# A nanobody against a PRC-barrel domain-containing protein from Eubacteriales

Target sequence: MTRFSRLRQKEVVNIMDGARLGVVCDLVIDESCGKICAIVVPGQLRFSVFFKGERDTVIPWQNIRKIGEDVVLVEADIGGIPNYRD

Starting nanobody, numbered straight along the chain: QVQLVESGGGLVQAGGSLRLSCAASGSIENILLMGWYRQAPGKQRELVAAIIGGDDLIYADSVKGRFTLSRDNAKNTVYLQMNSLKPEDTAVYYCNVATIRQYWGQGTQVTVSS

Structure prediction before any mutation:
């Protein structure tokens, strides 16, 4: 079991290329059943002026491969972009 | 600046063993992931084995029980002991170290003949 305060201290790393995506900042919860549906990683504010957003990256819970002591390992198709679920 | 130096690849018969090493030549702080990927001709690069965070190990299903990843923290070096090698393990093996940036080695060829 893990408190959200501990989860928010973990770095998110994409297993597909080893890229650091950021730190968990929020959760997406299905209110109807209390199920956690996704973790949220902050966007990159440095590039918002052009066309890369500082929009948060939402990573579906099913894309989490492993939650380690200080790293959350995820499977993302393109660094920071959610996969093609829709 | 960090450079990754890979060694230990080569040609080996099926059932044989190889030990890959990857040494970081530079100062690396806050390692998030350190391990090995491989890429066979015509296939996408895939994770083989890695240490995530301080000591959590992950292995691809295809290598569990045959490959063992270990680390020498004093030298910033990881080792991949590959036993019971099969022709399908033939690939270029790449060392990867992820921090806020990521670093890749140039790759070392592993060829397993039948």
């Amino acid at each position: 079991m893990t408190r959200f305060s501990r989860l928010r201290q973990k770095e998110v790393v994409n297993i597909m290329d080893g890229a650091r995506l950021g730190v968990v900042c929020d959760l997406v919860i299905d209110e109807s059943c209390g199920k956690i549906c996704a973790i949220v990683v902050p966007g990159q504010l440095r590039f918002s002026v052009f066309f890369k957003g500082e929009r948060d990256t939402v990573i579906p819970w099913q894309n989490i491969r492993k939650i380690g002591e200080d790293v959350v390992l995820v499977e993302a198709d393109i660094g920071g972009i959610p996969n093609y679920r829709d | 600046q960090v450079q990754l130096v890979e060694s230990g690849g080569g040609l080996v018969q099926a059932g044989g063993s190889l030990r890959l090493s990857c040494a970081a030549s530079g100062s690396i702080e806050n390692i998030l992931l350190m391990g090995w990927y491989r890429q066979a001709p015509g296939k996408q690069r895939e994770l083989v084995a890695a240490i995530i965070g301080g000591d959590d190990l992950i292995y691809a299903d295809s290598v569990k029980g045959r490959f063992t990843l270990s680390r020498d923290n004093a030298k910033n070096t990881v080792y991949l002991q590959m036993n019971s090698l099969k022709p399908e393990d033939t690939a270029v093996y790449y060392c990867n170290v992820a921090t806020i940036r990521q670093y890749w080695g140039q790759g070392t060829q592993v060829t397993v003949s039948s």

Every structure and binding outcome here is a computed estimate, not a measurement, and would need experiments to confirm it.

## L32M with I100L

What happens when two greasy side chains are exchanged for others? Binder L32, in CDR1, rests against target E11, V13, R20 and V71. Binder I100, in CDR3, only grazes target R20. The variant makes both substitutions, L32M and I100L.

Prediction: the variant is predicted to bind worse, so the starting design remains the incumbent. The model does not place the new side chains reliably, so the contacts cannot explain the result or divide the blame.

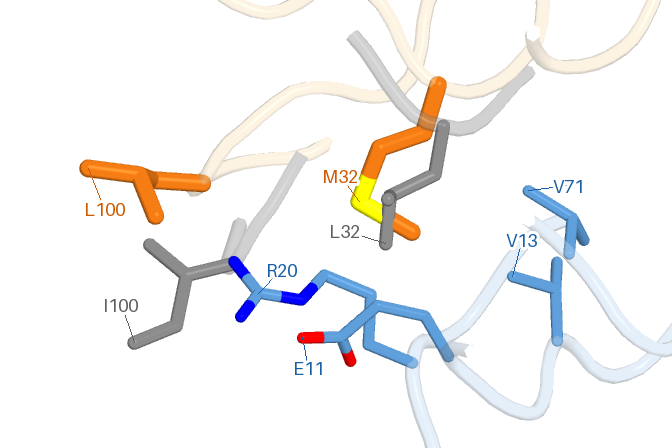
L32M and I100L beside target E11, V13, R20 and V71, with old side chains gray, new ones orange and target residues blue. Dashes in these pictures mark polar contacts in a single prediction; some don't hold up in repeat predictions, and the text doesn't count them.

## N30R with I52F

Can CDR1 use a charge while CDR2 takes an aromatic ring? Binder N30 has no steady contact with the target. Binder I52 lies against target K66, V71 and L73. The substitutions are N30R and I52F.

Prediction: this variant is predicted to bind better and becomes the incumbent. R30 forms salt bridges with target E11 and D70, while F52 keeps the contacts of I52. Opposite charges probably help, but the pair was tested together, so the ring may contribute too.

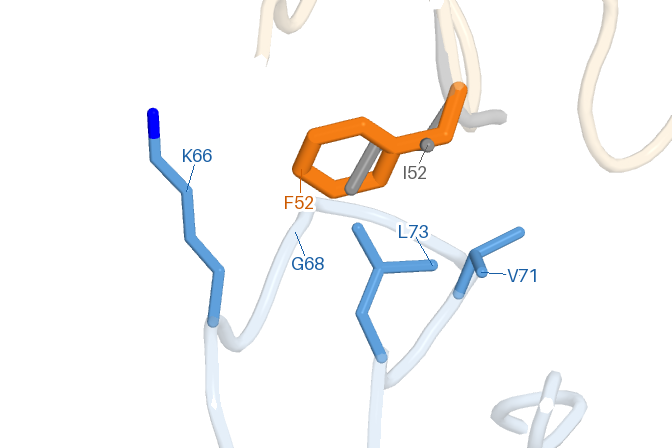
I52F beside target K66, G68, V71 and L73.

## G53K with L57E

Does CDR2 accept two charged side chains? Binder G53 sits at the edge of target D70 and V71. Binder L57 gives a hydrogen bond from its own backbone to target K66. The variant carries G53K and L57E.

Prediction: much worse binding is predicted, and the incumbent stays. Neither new residue has a dependable modelled position, so the contacts leave the cause open, even though K53 starts out near an acidic target residue.

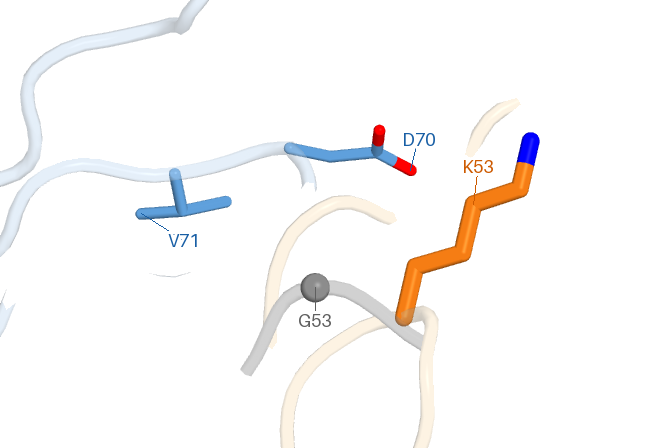
G53K beside target D70 and V71.

## I58Y

What does a larger, more polar side chain do at the end of CDR2? Binder I58 touches target R65 and L73. I58Y is the only substitution.

Prediction: the variant is predicted to bind better, and Y58 is carried forward. Y58 keeps L73 but leaves R65. Elsewhere, binder F52 and D56 now reach target G68, while R30 loses its salt bridge with D70 and Q102 loses a hydrogen bond to the backbone of D17. The aromatic ring may suit L73, though these mixed changes do not prove it.

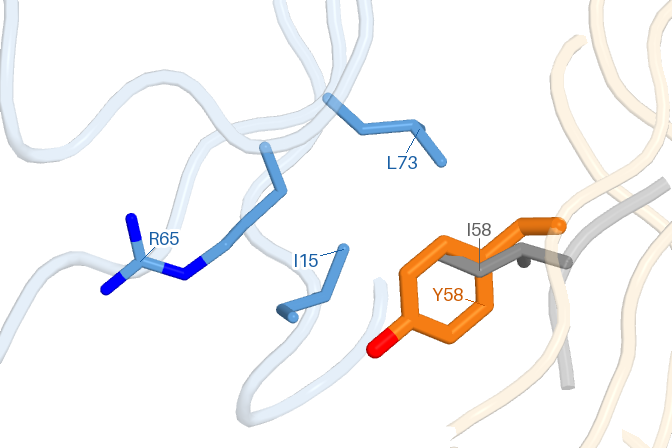
I58Y beside target I15, R65 and L73.

## L32W

Would a bulkier ring fill the CDR1 site more effectively? Binder L32 still touches target E11, V13, R20 and V71. L32W replaces it with tryptophan.

Prediction: the variant is predicted to bind much worse, and L32 is retained. W32 still meets E11, R20 and V71 but misses V13, and the salt bridge between binder R30 and target E11 disappears. Tryptophan is probably too large for this site.

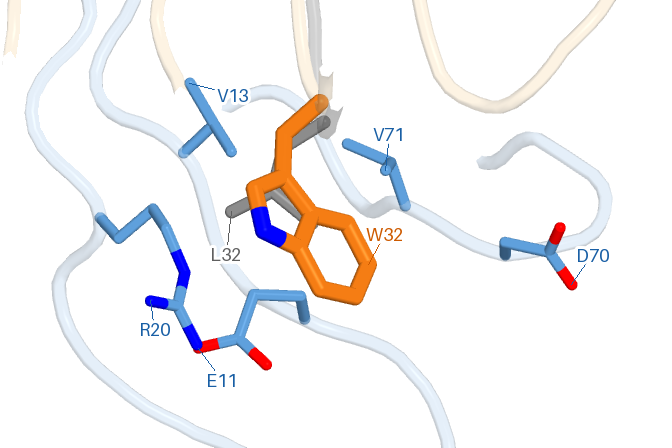
L32W beside target E11, V13, R20, D70 and V71.

## L57Y

Does the side chain matter where the backbone makes the contact? Binder L57 offers target K66 a backbone hydrogen bond. L57Y changes only the side chain.

Prediction: binding is predicted to be about the same, so the incumbent is unchanged. Y57 keeps the backbone hydrogen bond, and its side chain gains no listed contact. That probably explains the small effect.

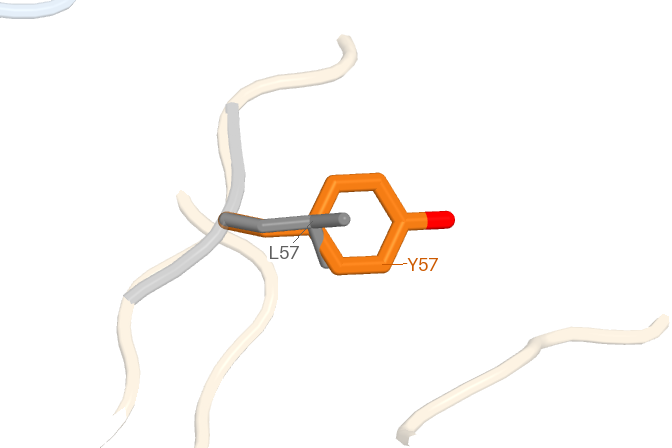
L57Y, with no target residue close enough to be drawn.

## F52H with D56L

What if CDR2 swaps an aromatic for a more polar ring and an acid for a greasy chain? Binder F52 covers target K66, G68, V71 and L73. Binder D56 touches G68, and its side chain hydrogen-bonds to the backbone of E69. The substitutions are F52H and D56L.

Prediction: much worse binding is predicted, and neither change is kept. H52 hydrogen-bonds to target D70 but touches only V71 of the former surface. L56 meets K66 and L73 without the bond to E69. Losing greasy contact and a polar bond together is a likely cause, though the two effects are not separated.

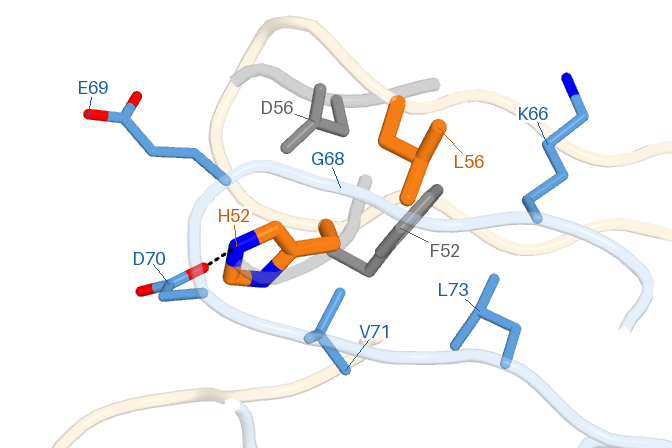
F52H and D56L beside target K66, G68, E69, D70, V71 and L73.

## F52D with L57I

Can a charge stand in for the ring at position 52? Binder F52 spans target K66, G68, V71 and L73, and binder L57 holds K66 through its backbone. This variant combines F52D with L57I.

Prediction: it is predicted to bind about as well as the incumbent, which stays in place. D52 makes a salt bridge with K66 and still touches L73, while I57 has no steady contact. The new charge pairing may offset the lost greasy contact, but the paired design leaves this uncertain.

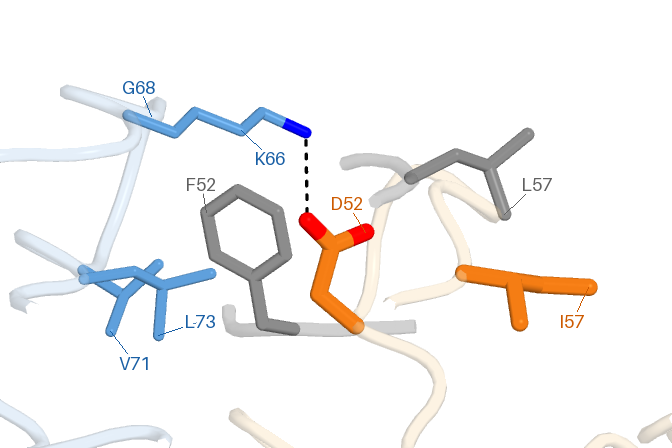
F52D and L57I beside target K66, G68, V71 and L73.

## N96E with A98T

Is there room for more polar chemistry in CDR3? Binder N96 and A98 both lie at the margin of target G18. The substitutions are N96E and A98T.

Prediction: the variant is predicted to bind better, and both changes join the incumbent. E96 remains marginal, whereas the T98 side chain hydrogen-bonds to the backbone of G18. That bond is a plausible source of the gain, but E96 cannot be excluded.

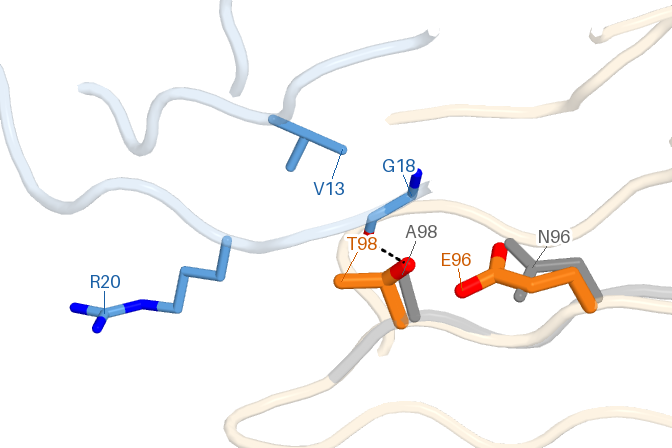
A98T and N96E beside target V13, G18 and R20.

## L32I with E96T

Does a close relative of leucine serve equally well in CDR1? Binder L32 contacts target E11, V13, R20 and V71, while binder E96 skims G18. L32I and E96T are made together.

Prediction: the variant is predicted to bind worse, so L32 and E96 remain. I32 no longer reaches V13, and T96 has no steady contact. The altered side-chain shape may leave V13 less well covered, although E96T could also contribute.

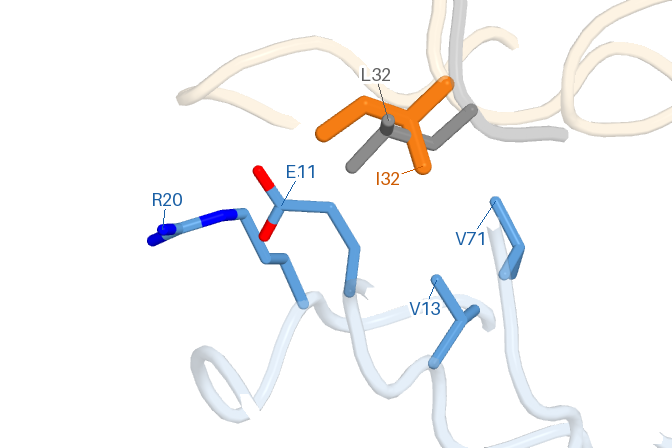
L32I beside target E11, V13, R20 and V71.

## G54R with Q102N

What follows from adding a charge in CDR2 and shortening an amide in CDR3? Binder G54 has no steady contact. Binder Q102 touches target G18 and A19, and its side chain hydrogen-bonds to the backbone of D17 and G18. The substitutions are G54R and Q102N.

Prediction: better binding is predicted, and both are carried forward. R54 comes only to the fringe of target D70. N102 keeps the bond to D17 and contact with G18, but gives up A19 and the bond to G18. The contacts alone do not explain the gain; attraction between R54 and D70 is one possibility.

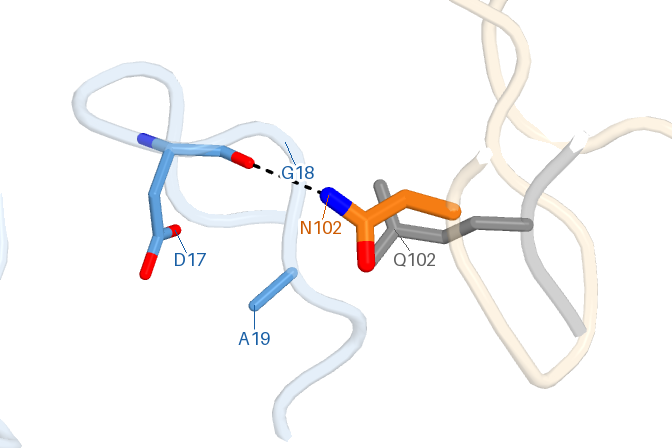
Q102N beside target D17, G18 and A19.

## L32K with D56A

Can the CDR1 site take a positive charge while CDR2 gives up a negative one? Binder L32 touches target E11, V13, R20 and V71. Binder D56 meets G68 and hydrogen-bonds through its side chain to the backbone of E69. The variant carries L32K and D56A.

Prediction: it is predicted to bind much worse, and the incumbent stands. Neither new side chain is placed with confidence. A lysine beside V13, V71 and the positive R20 is probably unfavorable, but alanine also removes the polar group of D56.

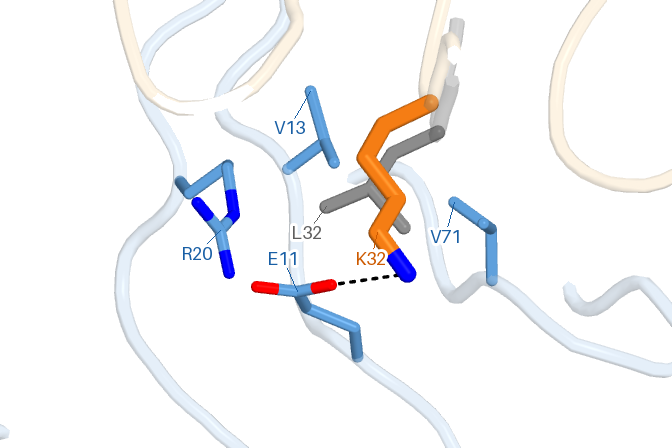
L32K beside target E11, V13, R20 and V71.

## D56T

Can a smaller, uncharged polar residue replace the aspartate? Binder D56 contacts target G68 and bonds through its side chain to the backbone of E69. D56T is tested alone.

Prediction: the variant is predicted to bind worse, and D56 stays. T56 moves to K66 and V71 without the bond to E69. Binder F52 also leaves K66 and G68 for V13 and I15. Losing the aspartate's hydrogen bond is a likely part of the cost.

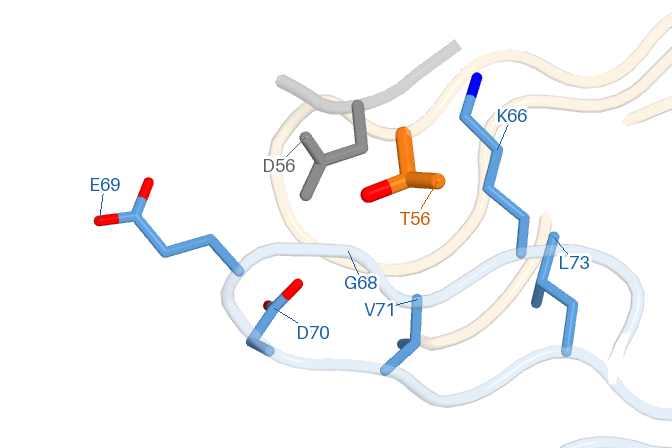
D56T beside target K66, G68, E69, D70, V71 and L73.

## F52I with T98K

What if position 52 returns to isoleucine while CDR3 gains a lysine? Binder F52 covers target K66, G68, V71 and L73. Binder T98 touches V13 and hydrogen-bonds through its side chain to the backbone of G18. The substitutions are F52I and T98K.

Prediction: much worse binding is predicted, and both incumbent residues are kept. With no trustworthy placement for either new side chain, the contacts cannot show which change does the harm.

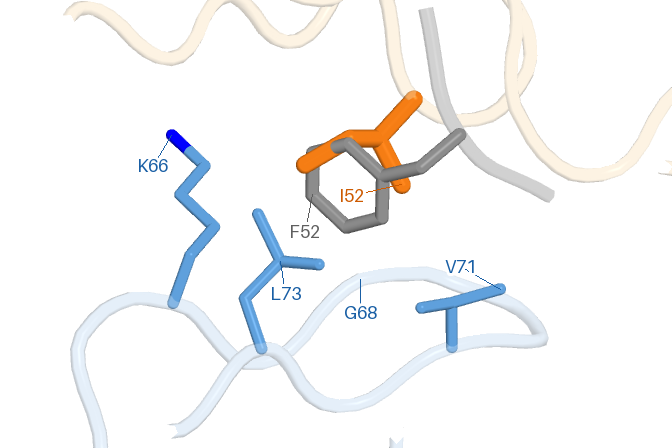
F52I beside target K66, G68, V71 and L73.

## R54V with D56F

Would greasier side chains improve this part of CDR2? Binder R54 sits at the edge of target D70. Binder D56 touches G68 and bonds to the backbone of E69. The variant combines R54V and D56F.

Prediction: this variant is predicted to bind much worse, leaving the incumbent as it was. V54 is still marginal to D70. F56 touches K66 but lacks the bond to E69, and binder F52 loses K66 and G68. A greasy ring probably cannot replace the polar role of D56, though R54V may add to the loss.

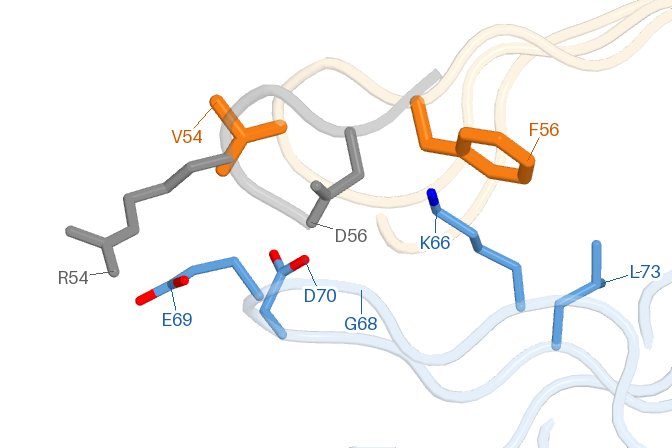
D56F and R54V beside target K66, G68, E69, D70 and L73.

## L33V with F52W

Can a larger ring in CDR2 work with a smaller CDR1 side chain? Binder L33 lies at the edge of target V13 and L73, while binder F52 covers K66, G68, V71 and L73. The substitutions are L33V and F52W.

Prediction: the variant is predicted to bind much worse, and the incumbent remains. W52 keeps all of F52's contacts and adds a side-chain hydrogen bond to the backbone of V71, while V33 touches V13 and V71. Yet binder L32 loses V13 and V71, T98 loses V13, and D56 comes near the like-charged E69. The extra bulk may disturb these neighbors, but the paired changes keep that tentative.

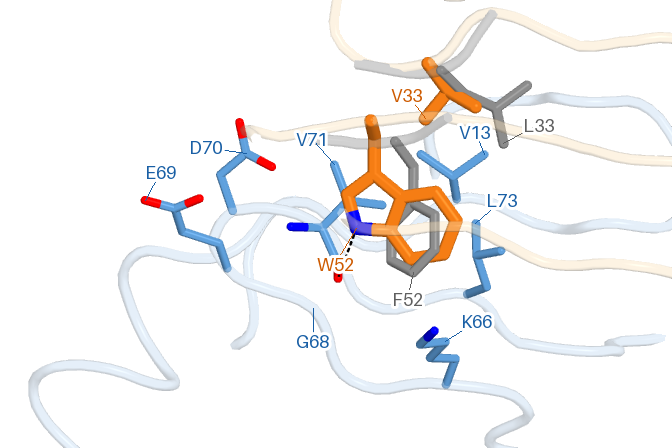
F52W and L33V beside target V13, K66, G68, E69, D70, V71 and L73.

## The best design and what this target wants

The best design is the incumbent carrying N30R, I52F, G54R, I58Y, N96E, A98T and Q102N. It is predicted to bind far better than the starting nanobody.

Final nanobody: QVQLVESGGGLVQAGGSLRLSCAASGSIERILLMGWYRQAPGKQRELVAAIFGRDDLYYADSVKGRFTLSRDNAKNTVYLQMNSLKPEDTAVYYCEVTTIRNYWGQGTQVTVSS

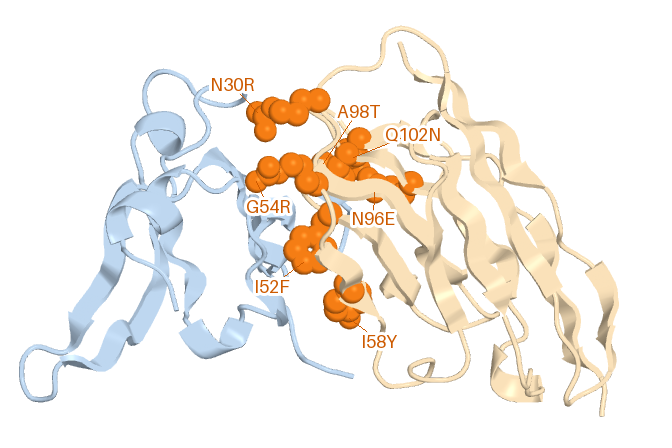
The whole final complex, with the target pale blue, the binder pale orange and side chains that differ from the start as orange spheres.

What do the predictions favor? In CDR1, they favor leucine at position 32, against target E11, V13, R20 and V71. Tryptophan alone is predicted to be much worse, and methionine, isoleucine and lysine also fail in paired variants. Arginine at position 30 can pair with target E11, though its benefit was never isolated.

In CDR2, aspartate at position 56 is favored for its side-chain bond to the backbone of target E69. Threonine alone is predicted to be worse, and the paired variants with leucine, alanine or phenylalanine lose badly. Phenylalanine at 52 suits the surface formed by K66, G68, V71 and L73, but the evidence comes only from pairs, and aspartate there holds even alongside L57I. Tyrosine at 58 is favored by a direct test. Position 57 tolerates tyrosine, while its backbone bond to K66 persists.

In CDR3, small polar side chains, T98 and N102, can bond to the target backbone at G18 and D17. Their individual benefits remain unproven. The predictions advise against crowding or charging the L32 site and against giving up the aspartate at 56. They also urge caution with bulk at 52 or lysine at 98, where the harm is seen only in combination.